# Minibinder design against an HTH tetR-type domain-containing protein from Bacillota

Target sequence: MKYNNEHVLELILDNTKLLLNTKGVKGWSMDQLATASGLAKNTLYKIIGSKKDAILDVINRDMNEVQHHLKERLKTEADTIMIEDLIDTFLLTFSKLHGKYLTEVLLEYPGNGPQIERQIQEMRWLLAELFELVKERSHLRADIDIELLFNCLRGISTELIRLGHTGESFAEKSRIAYGYLLKGICE

Starting binder: MDPLSQMVDSFVSKNGGGDDDDVELLVVIFRRRLKRAAKKKNDEKLKEDITILAKFIKILISSGNHDEDHLRKLFELFFKFSSELSS

Predicted structure:
Amino acid sequence: MKYNNEHVLELILDNTKLLLNTKGVKGWSMDQLATASGLAKNTLYKIIGSKKDAILDVINRDMNEVQHHLKERLKTEADTIMIEDLIDTFLLTFSKLHGKYLTEVLLEYPGNGPQIERQIQEMRWLLAELFELVKERSHLRADIDIELLFNCLRGISTELIRLGHTGESFAEKSRIAYGYLLKGICE
Amino acid sequence: MDPLSQMVDSFVSKNGGGDDDDVELLVVIFRRRLKRAAKKKNDEKLKEDITILAKFIKILISSGNHDEDHLRKLFELFFKFSSELSS
């Protein structure tokens, strides 16, 4: 069924991401993915291709979701954009794109490095543009180093994950902690 | 490294140009940036952004991927803010 194929692909990608988050790039097999997805191995290979293809498709899906969110916010009228949009964007970014497995993917698949790096840079450019808009609206300091700010926010998220916060607990605590930092840099 | 300049350069390398949604996004970003630079009377930034805009217009014309309405909006921005720079 055509609509079932979209559900099946989403299931495969969700299971791939779960394996990536729990076992890393090398710690699982296509047999495990097939079992988790309820598929025969041949059917899995036909839909998603190799293990490498599955991993890259997860990354591409997650990066596209973050980029789409950013593009839609940047198209919205400037007077509706608030510091909470930065908080929401960082929550989405760090919930979707864990730096740990992405770094592992870049090391394992260096031939795909340039394409992945370009996607990361496009997200950074969009984030920087959203940050400039929020800075004007929220009267943020003019001398903020956006790359350092991103690293601080990433550090908060990484530590909350290391402490075992997941799901709603991670989202709640991240939102509060980002708020402390971002609202503390207002003039 | 200026995010706007990088976005324009990336537009060229991606599939021979972006799609209409990417062009619409850049129109919005150019408008906001040019207005901000003019409001702050930052002639150096205004000149820089106008230069990037001219580059983007050239890319769109050369690529053949041009919605006439998008080009009209971009040219309006270019002429308006070039006039403000000379004043």

All structures and binding effects described here were computed from models of the complex, not measured.

## 1. M7D/R32E

Substituting M7D in the binder's helix 1 and R32E in helix 2 left predicted binding about unchanged. Neither this variant nor the starting design could be placed reliably on the target. The starting design remained the reference, the sequence on which each new round was built.

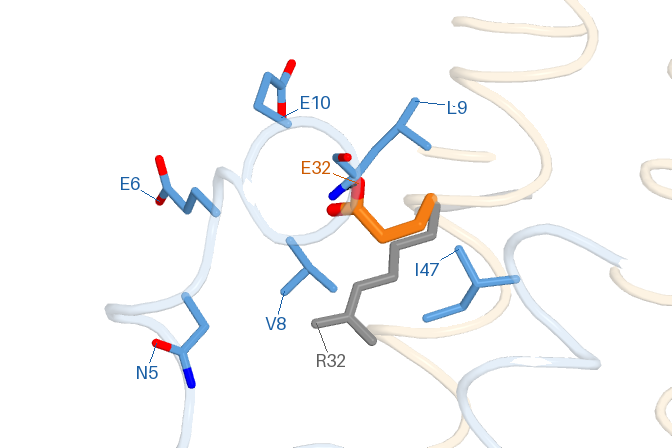
R32E near target residues N5, E6, L9 and E10, with the old binder laid onto the new pose, the old side chain gray, the new one orange and the target blue. Here and below, any dashes link polar atoms that lie close in one sampled model; the description keeps to bonds found in a majority of the models.

## 2. R33E

R33E, a charge reversal in helix 2, was expected to hurt binding and was dropped. With the pose still uncertain, no contact could account for the decline.

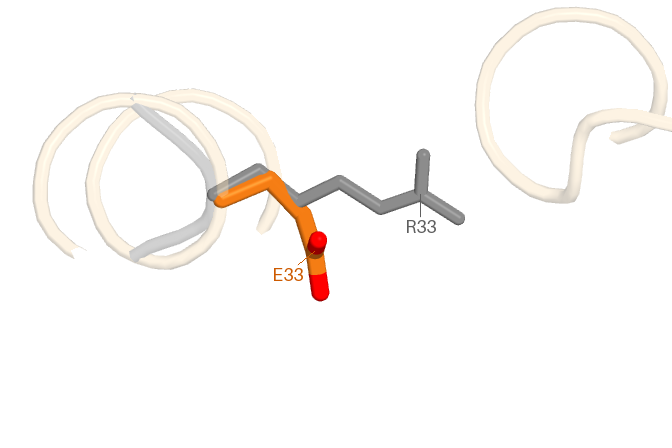
R33E with the old binder laid onto the new pose and no target residue near enough to draw.

## 3. Q6K

Q6K scored about level with the reference. The added positive charge in helix 1 brought no dependable binding mode and was not kept.

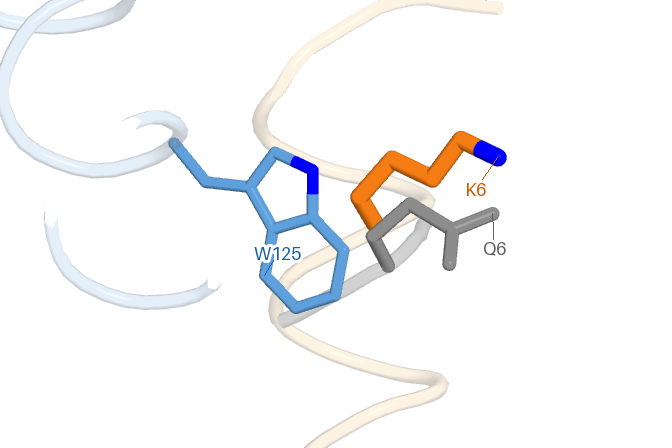
Q6K with target W125.

## 4. R36Q

R36Q made no clear difference to predicted binding. This removed a charge from helix 2, but the complex remained too uncertain to reveal the position's role, and the arginine stayed.

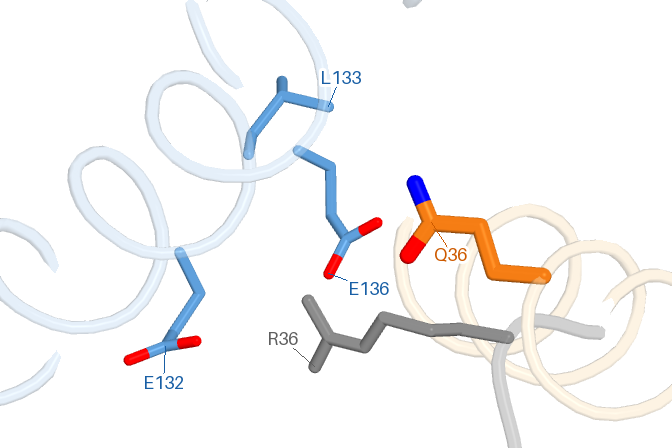
R36Q with target E132, L133 and E136.

## 5. L85Y

With L85Y, in helix 4, the binder scored much as before. The larger, aromatic side chain did not settle the pose, so the reference stood.

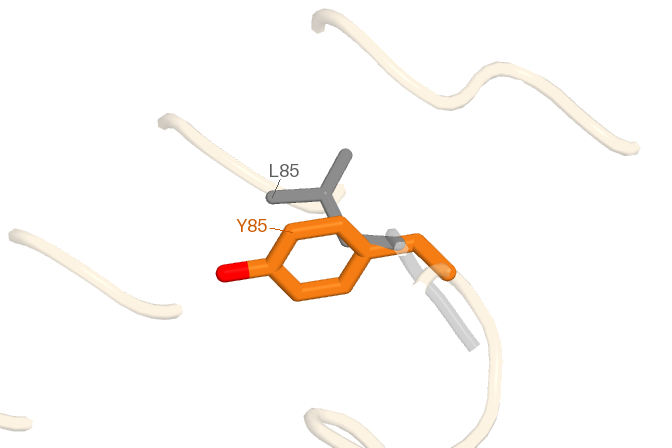
L85Y, with no target residue within drawing range.

## 6. S13Q/R32K

S13Q/R32K scored below the reference. It lengthened a polar side chain in helix 1 and exchanged one cation for another in helix 2. Without a trustworthy pose or separate variants, neither substitution could be blamed, and both were discarded.

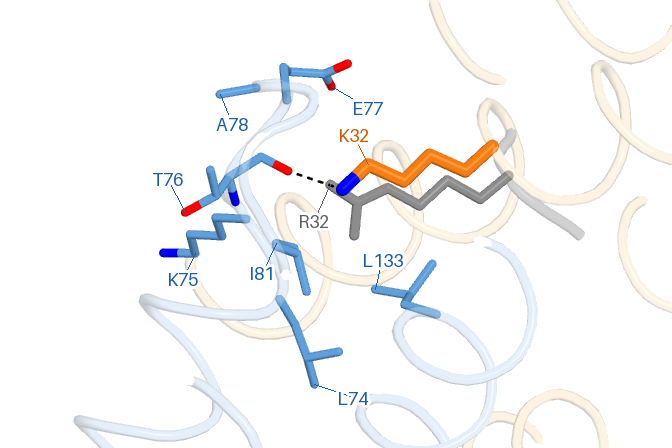
R32K with target residues including L74, T76, A78 and L133.

## 7. M7Q/R32E

M7Q/R32E was expected to hurt and was set aside. It differed from the neutral variant of round 1 only in having glutamine rather than aspartate at binder position 7, but the unreliable models offered no explanation for the gap.

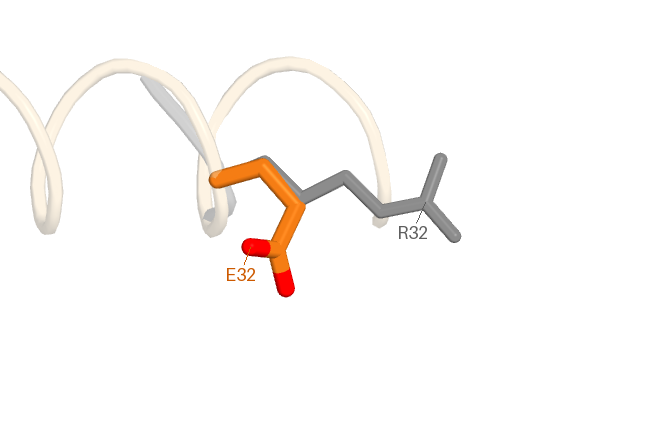
R32E with the old binder laid onto the new pose and no target residue close enough to show.

## 8. R32D

R32D alone also scored below the reference. This suggested that a short acidic side chain suited this helix 2 position less well than arginine, although no credible pose showed why. R32 was retained.

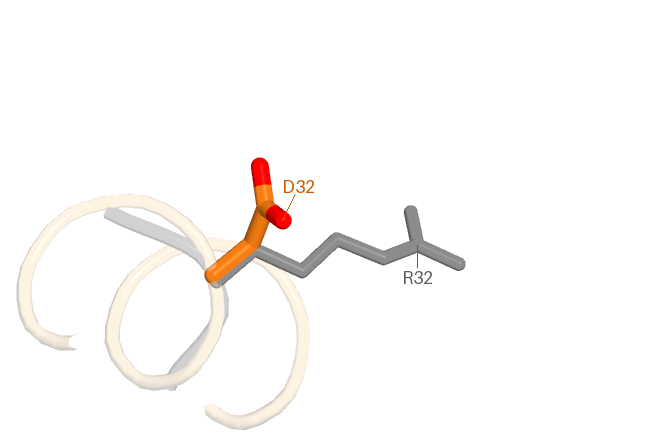
R32D with the old binder laid onto the new pose and no target residue in range.

## 9. S10Y/F11Y

S10Y/F11Y was expected to help, and became the reference. For the first time the binder took a well-defined position on the target. Both new tyrosines in helix 1 hydrogen-bonded to target E122 and lay against it, and binder Y10 also rested on target W125.

Tyrosine combines a broad ring with a hydroxyl that can donate a hydrogen bond to a carboxylate, which plausibly suited this pairing of glutamate and tryptophan. Serine lacked the ring, and phenylalanine the hydroxyl. The gain belonged to the pair, since neither substitution was tried alone on the starting design.

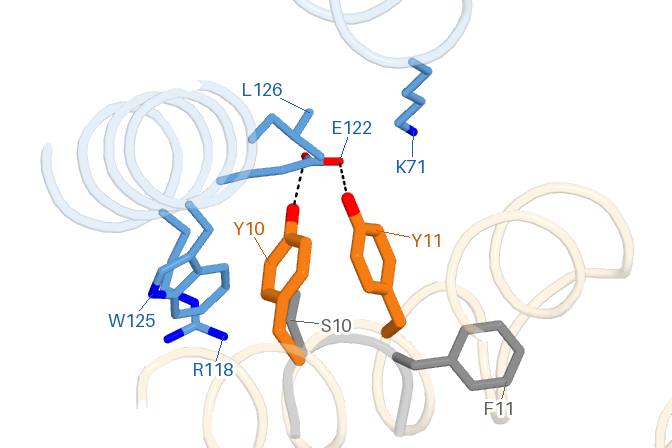
S10Y/F11Y with target K71, R118, E122, W125 and L126.

## 10. Y10F

Y10F scored about the same as the reference. Removing the hydroxyl cost the hydrogen bond to target E122, but the ring still lay against E122 and W125 and now also met target R118. The ring therefore seemed to matter more than the hydroxyl here, though the added contact may have offset a loss. Y10 was kept.

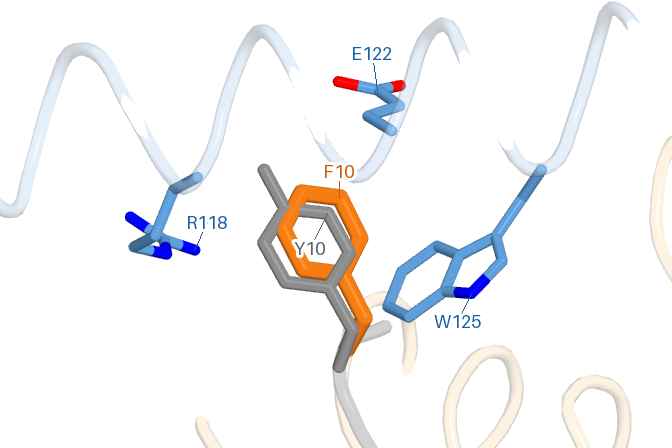
Y10F with target R118, E122 and W125.

## 11. R32E/R36D

R32E/R36D scored far below the reference, and the binder no longer had a reliable pose. In the reference, binder R32 had hydrogen-bonded to the backbone of target L74 and lain against L133, while binder R36 had formed a salt bridge with target E136.

Acidic side chains could not replace arginine as a donor to the backbone, and D36 would have faced a like charge. Either effect could have disrupted helix 2's hold, but this round did not separate them. Both arginines stayed.

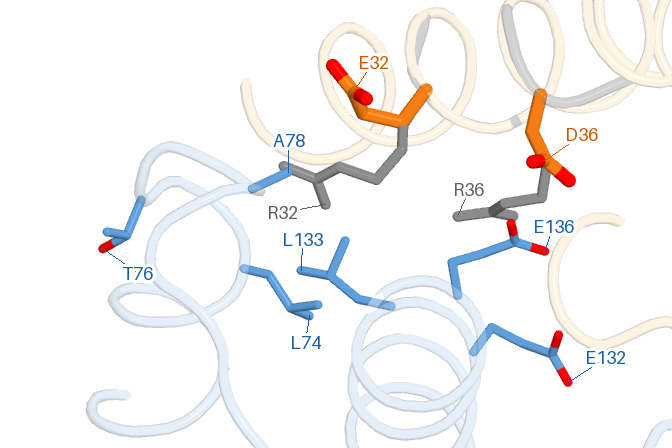
R32E/R36D laid onto the earlier design's pose, with target residues including L74, L133 and E136.

## 12. R33H

R33H scored above the reference and was carried forward. The arginine in helix 2 had formed a salt bridge with target E129, whereas histidine hydrogen-bonded to that glutamate and sat against it. Binder R36 lost its close packing with target E136.

The compact ring may have fitted beside E129 better than a long, flexible cation did. A need for a hydrogen-bond donor would also fit the decline with R33E, although that variant had no dependable pose.

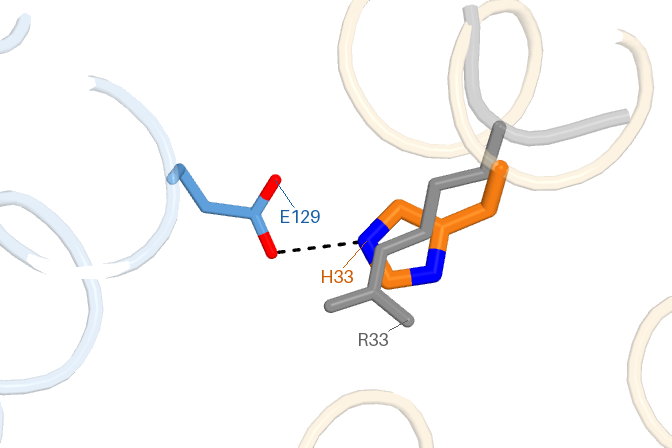
R33H with target E129.

## 13. K14D

K14D was expected to help and joined the reference. The lysine in helix 1 had sat close to target K71, another positive charge, while the aspartate made no lasting contact with the target. Relief of repulsion was thus a likely reason for the gain. A new salt bridge between binder D21 and target K75 may also have contributed.

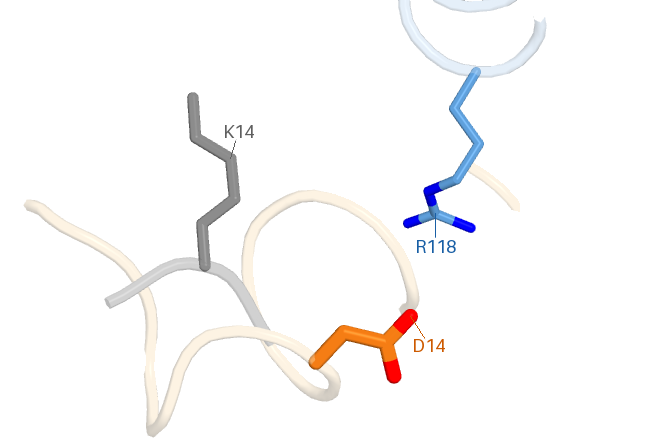
K14D with target R118, the old binder laid onto the new pose.

## 14. P3R/D22N

P3R/D22N scored above the reference and replaced it. In helix 1, proline had only grazed target W125, but arginine extended along W125 and A128 and formed a salt bridge with E129. In helix 2, N22 made a hydrogen bond to target K71 where D22 had made a salt bridge. Binder Y10 lost a contact with target R118, and the bridge between binder D21 and target K75 disappeared.

Arginine's long stem and charged tip seemed well matched to a tryptophan beside a glutamate, but its share of the gain could not be separated from that of D22N.

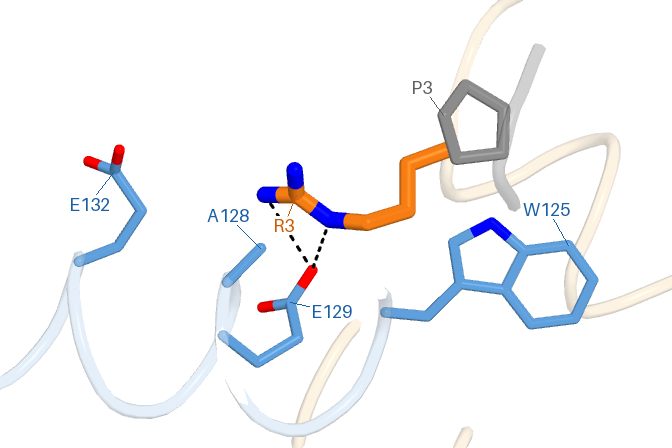
P3R with target W125, A128, E129 and E132.

## 15. Q6H/Y10R

Q6H/Y10R was expected to hurt binding badly and was rejected. In helix 1, H6 still touched target W125 but lacked the glutamine's hydrogen bond to it. R10 formed a salt bridge with target E122 but gave up the tyrosine's packing against E122 and W125. Binder Y11 also lost its contacts with target K71 and E122.

New contacts from binder M7 to target E129 and binder D21 to target K75 did not compensate. Since phenylalanine had been tolerated at position 10, losing the ring was a plausible cause, though Q6H could have shared responsibility.

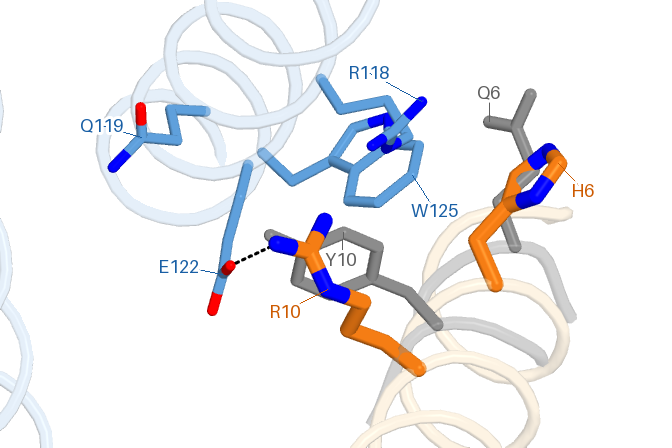
Q6H/Y10R with target R118, Q119, E122 and W125.

## 16. I50L

I50L left predicted binding essentially unchanged and was not adopted. Neither side chain at this helix 3 position made a persistent contact with the target, consistent with a conservative change outside the interface.

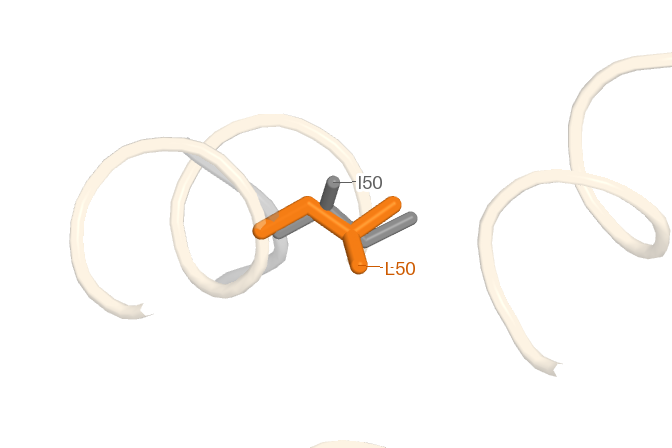
I50L, with no target residue near enough to draw.

## What the predictions favored

The best design came from round 14 and carried P3R/S10Y/F11Y/K14D/D22N/R33H. It scored far above the starting design and had a confidently predicted interface.

Final binder: MDRLSQMVDYYVSDNGGGDDDNVELLVVIFRRHLKRAAKKKNDEKLKEDITILAKFIKILISSGNHDEDHLRKLFELFFKFSSELSS

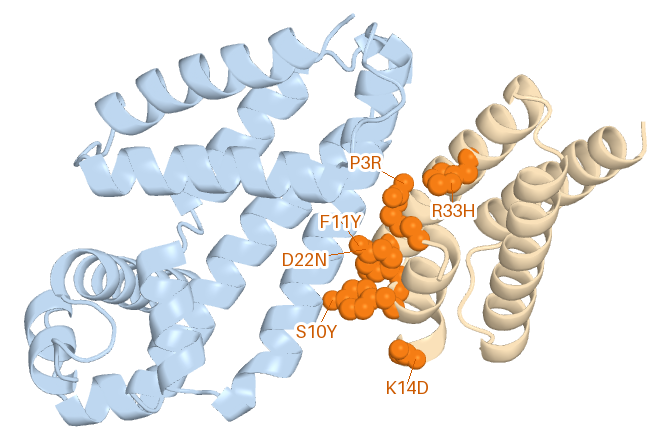
The whole final complex, with the target pale blue, the binder pale orange and side chains that differ from the start as orange spheres.

The modelled interface rested on binder helices 1 and 2. In helix 1, the predictions favored an aromatic ring at position 10 against target E122 and W125, with tyrosine at 11 hydrogen-bonding to E122. Binder R3, Q6 and M7 also surrounded W125, with Q6 hydrogen-bonding to it and R3 reaching target E129.

In helix 2, the favored design offered hydrogen-bond donors and positive charge: R32 to the backbone of target L74 and T76, H33 to E129, and R36 to E136. Binder N22 hydrogen-bonded to target K71. Hydrophobic binder L25 lay against target K71, L74 and K75, and binder I29 against target E129, though neither position was varied.

The predictions argued against lysine at binder position 14 near target K71, acidic residues at 32 and 36 together, and the Q6H/Y10R pair. Salt bridges alone were a poor guide, since designs that gave one up could still score higher, while close packing combined with hydrogen bonding recurred among the gains.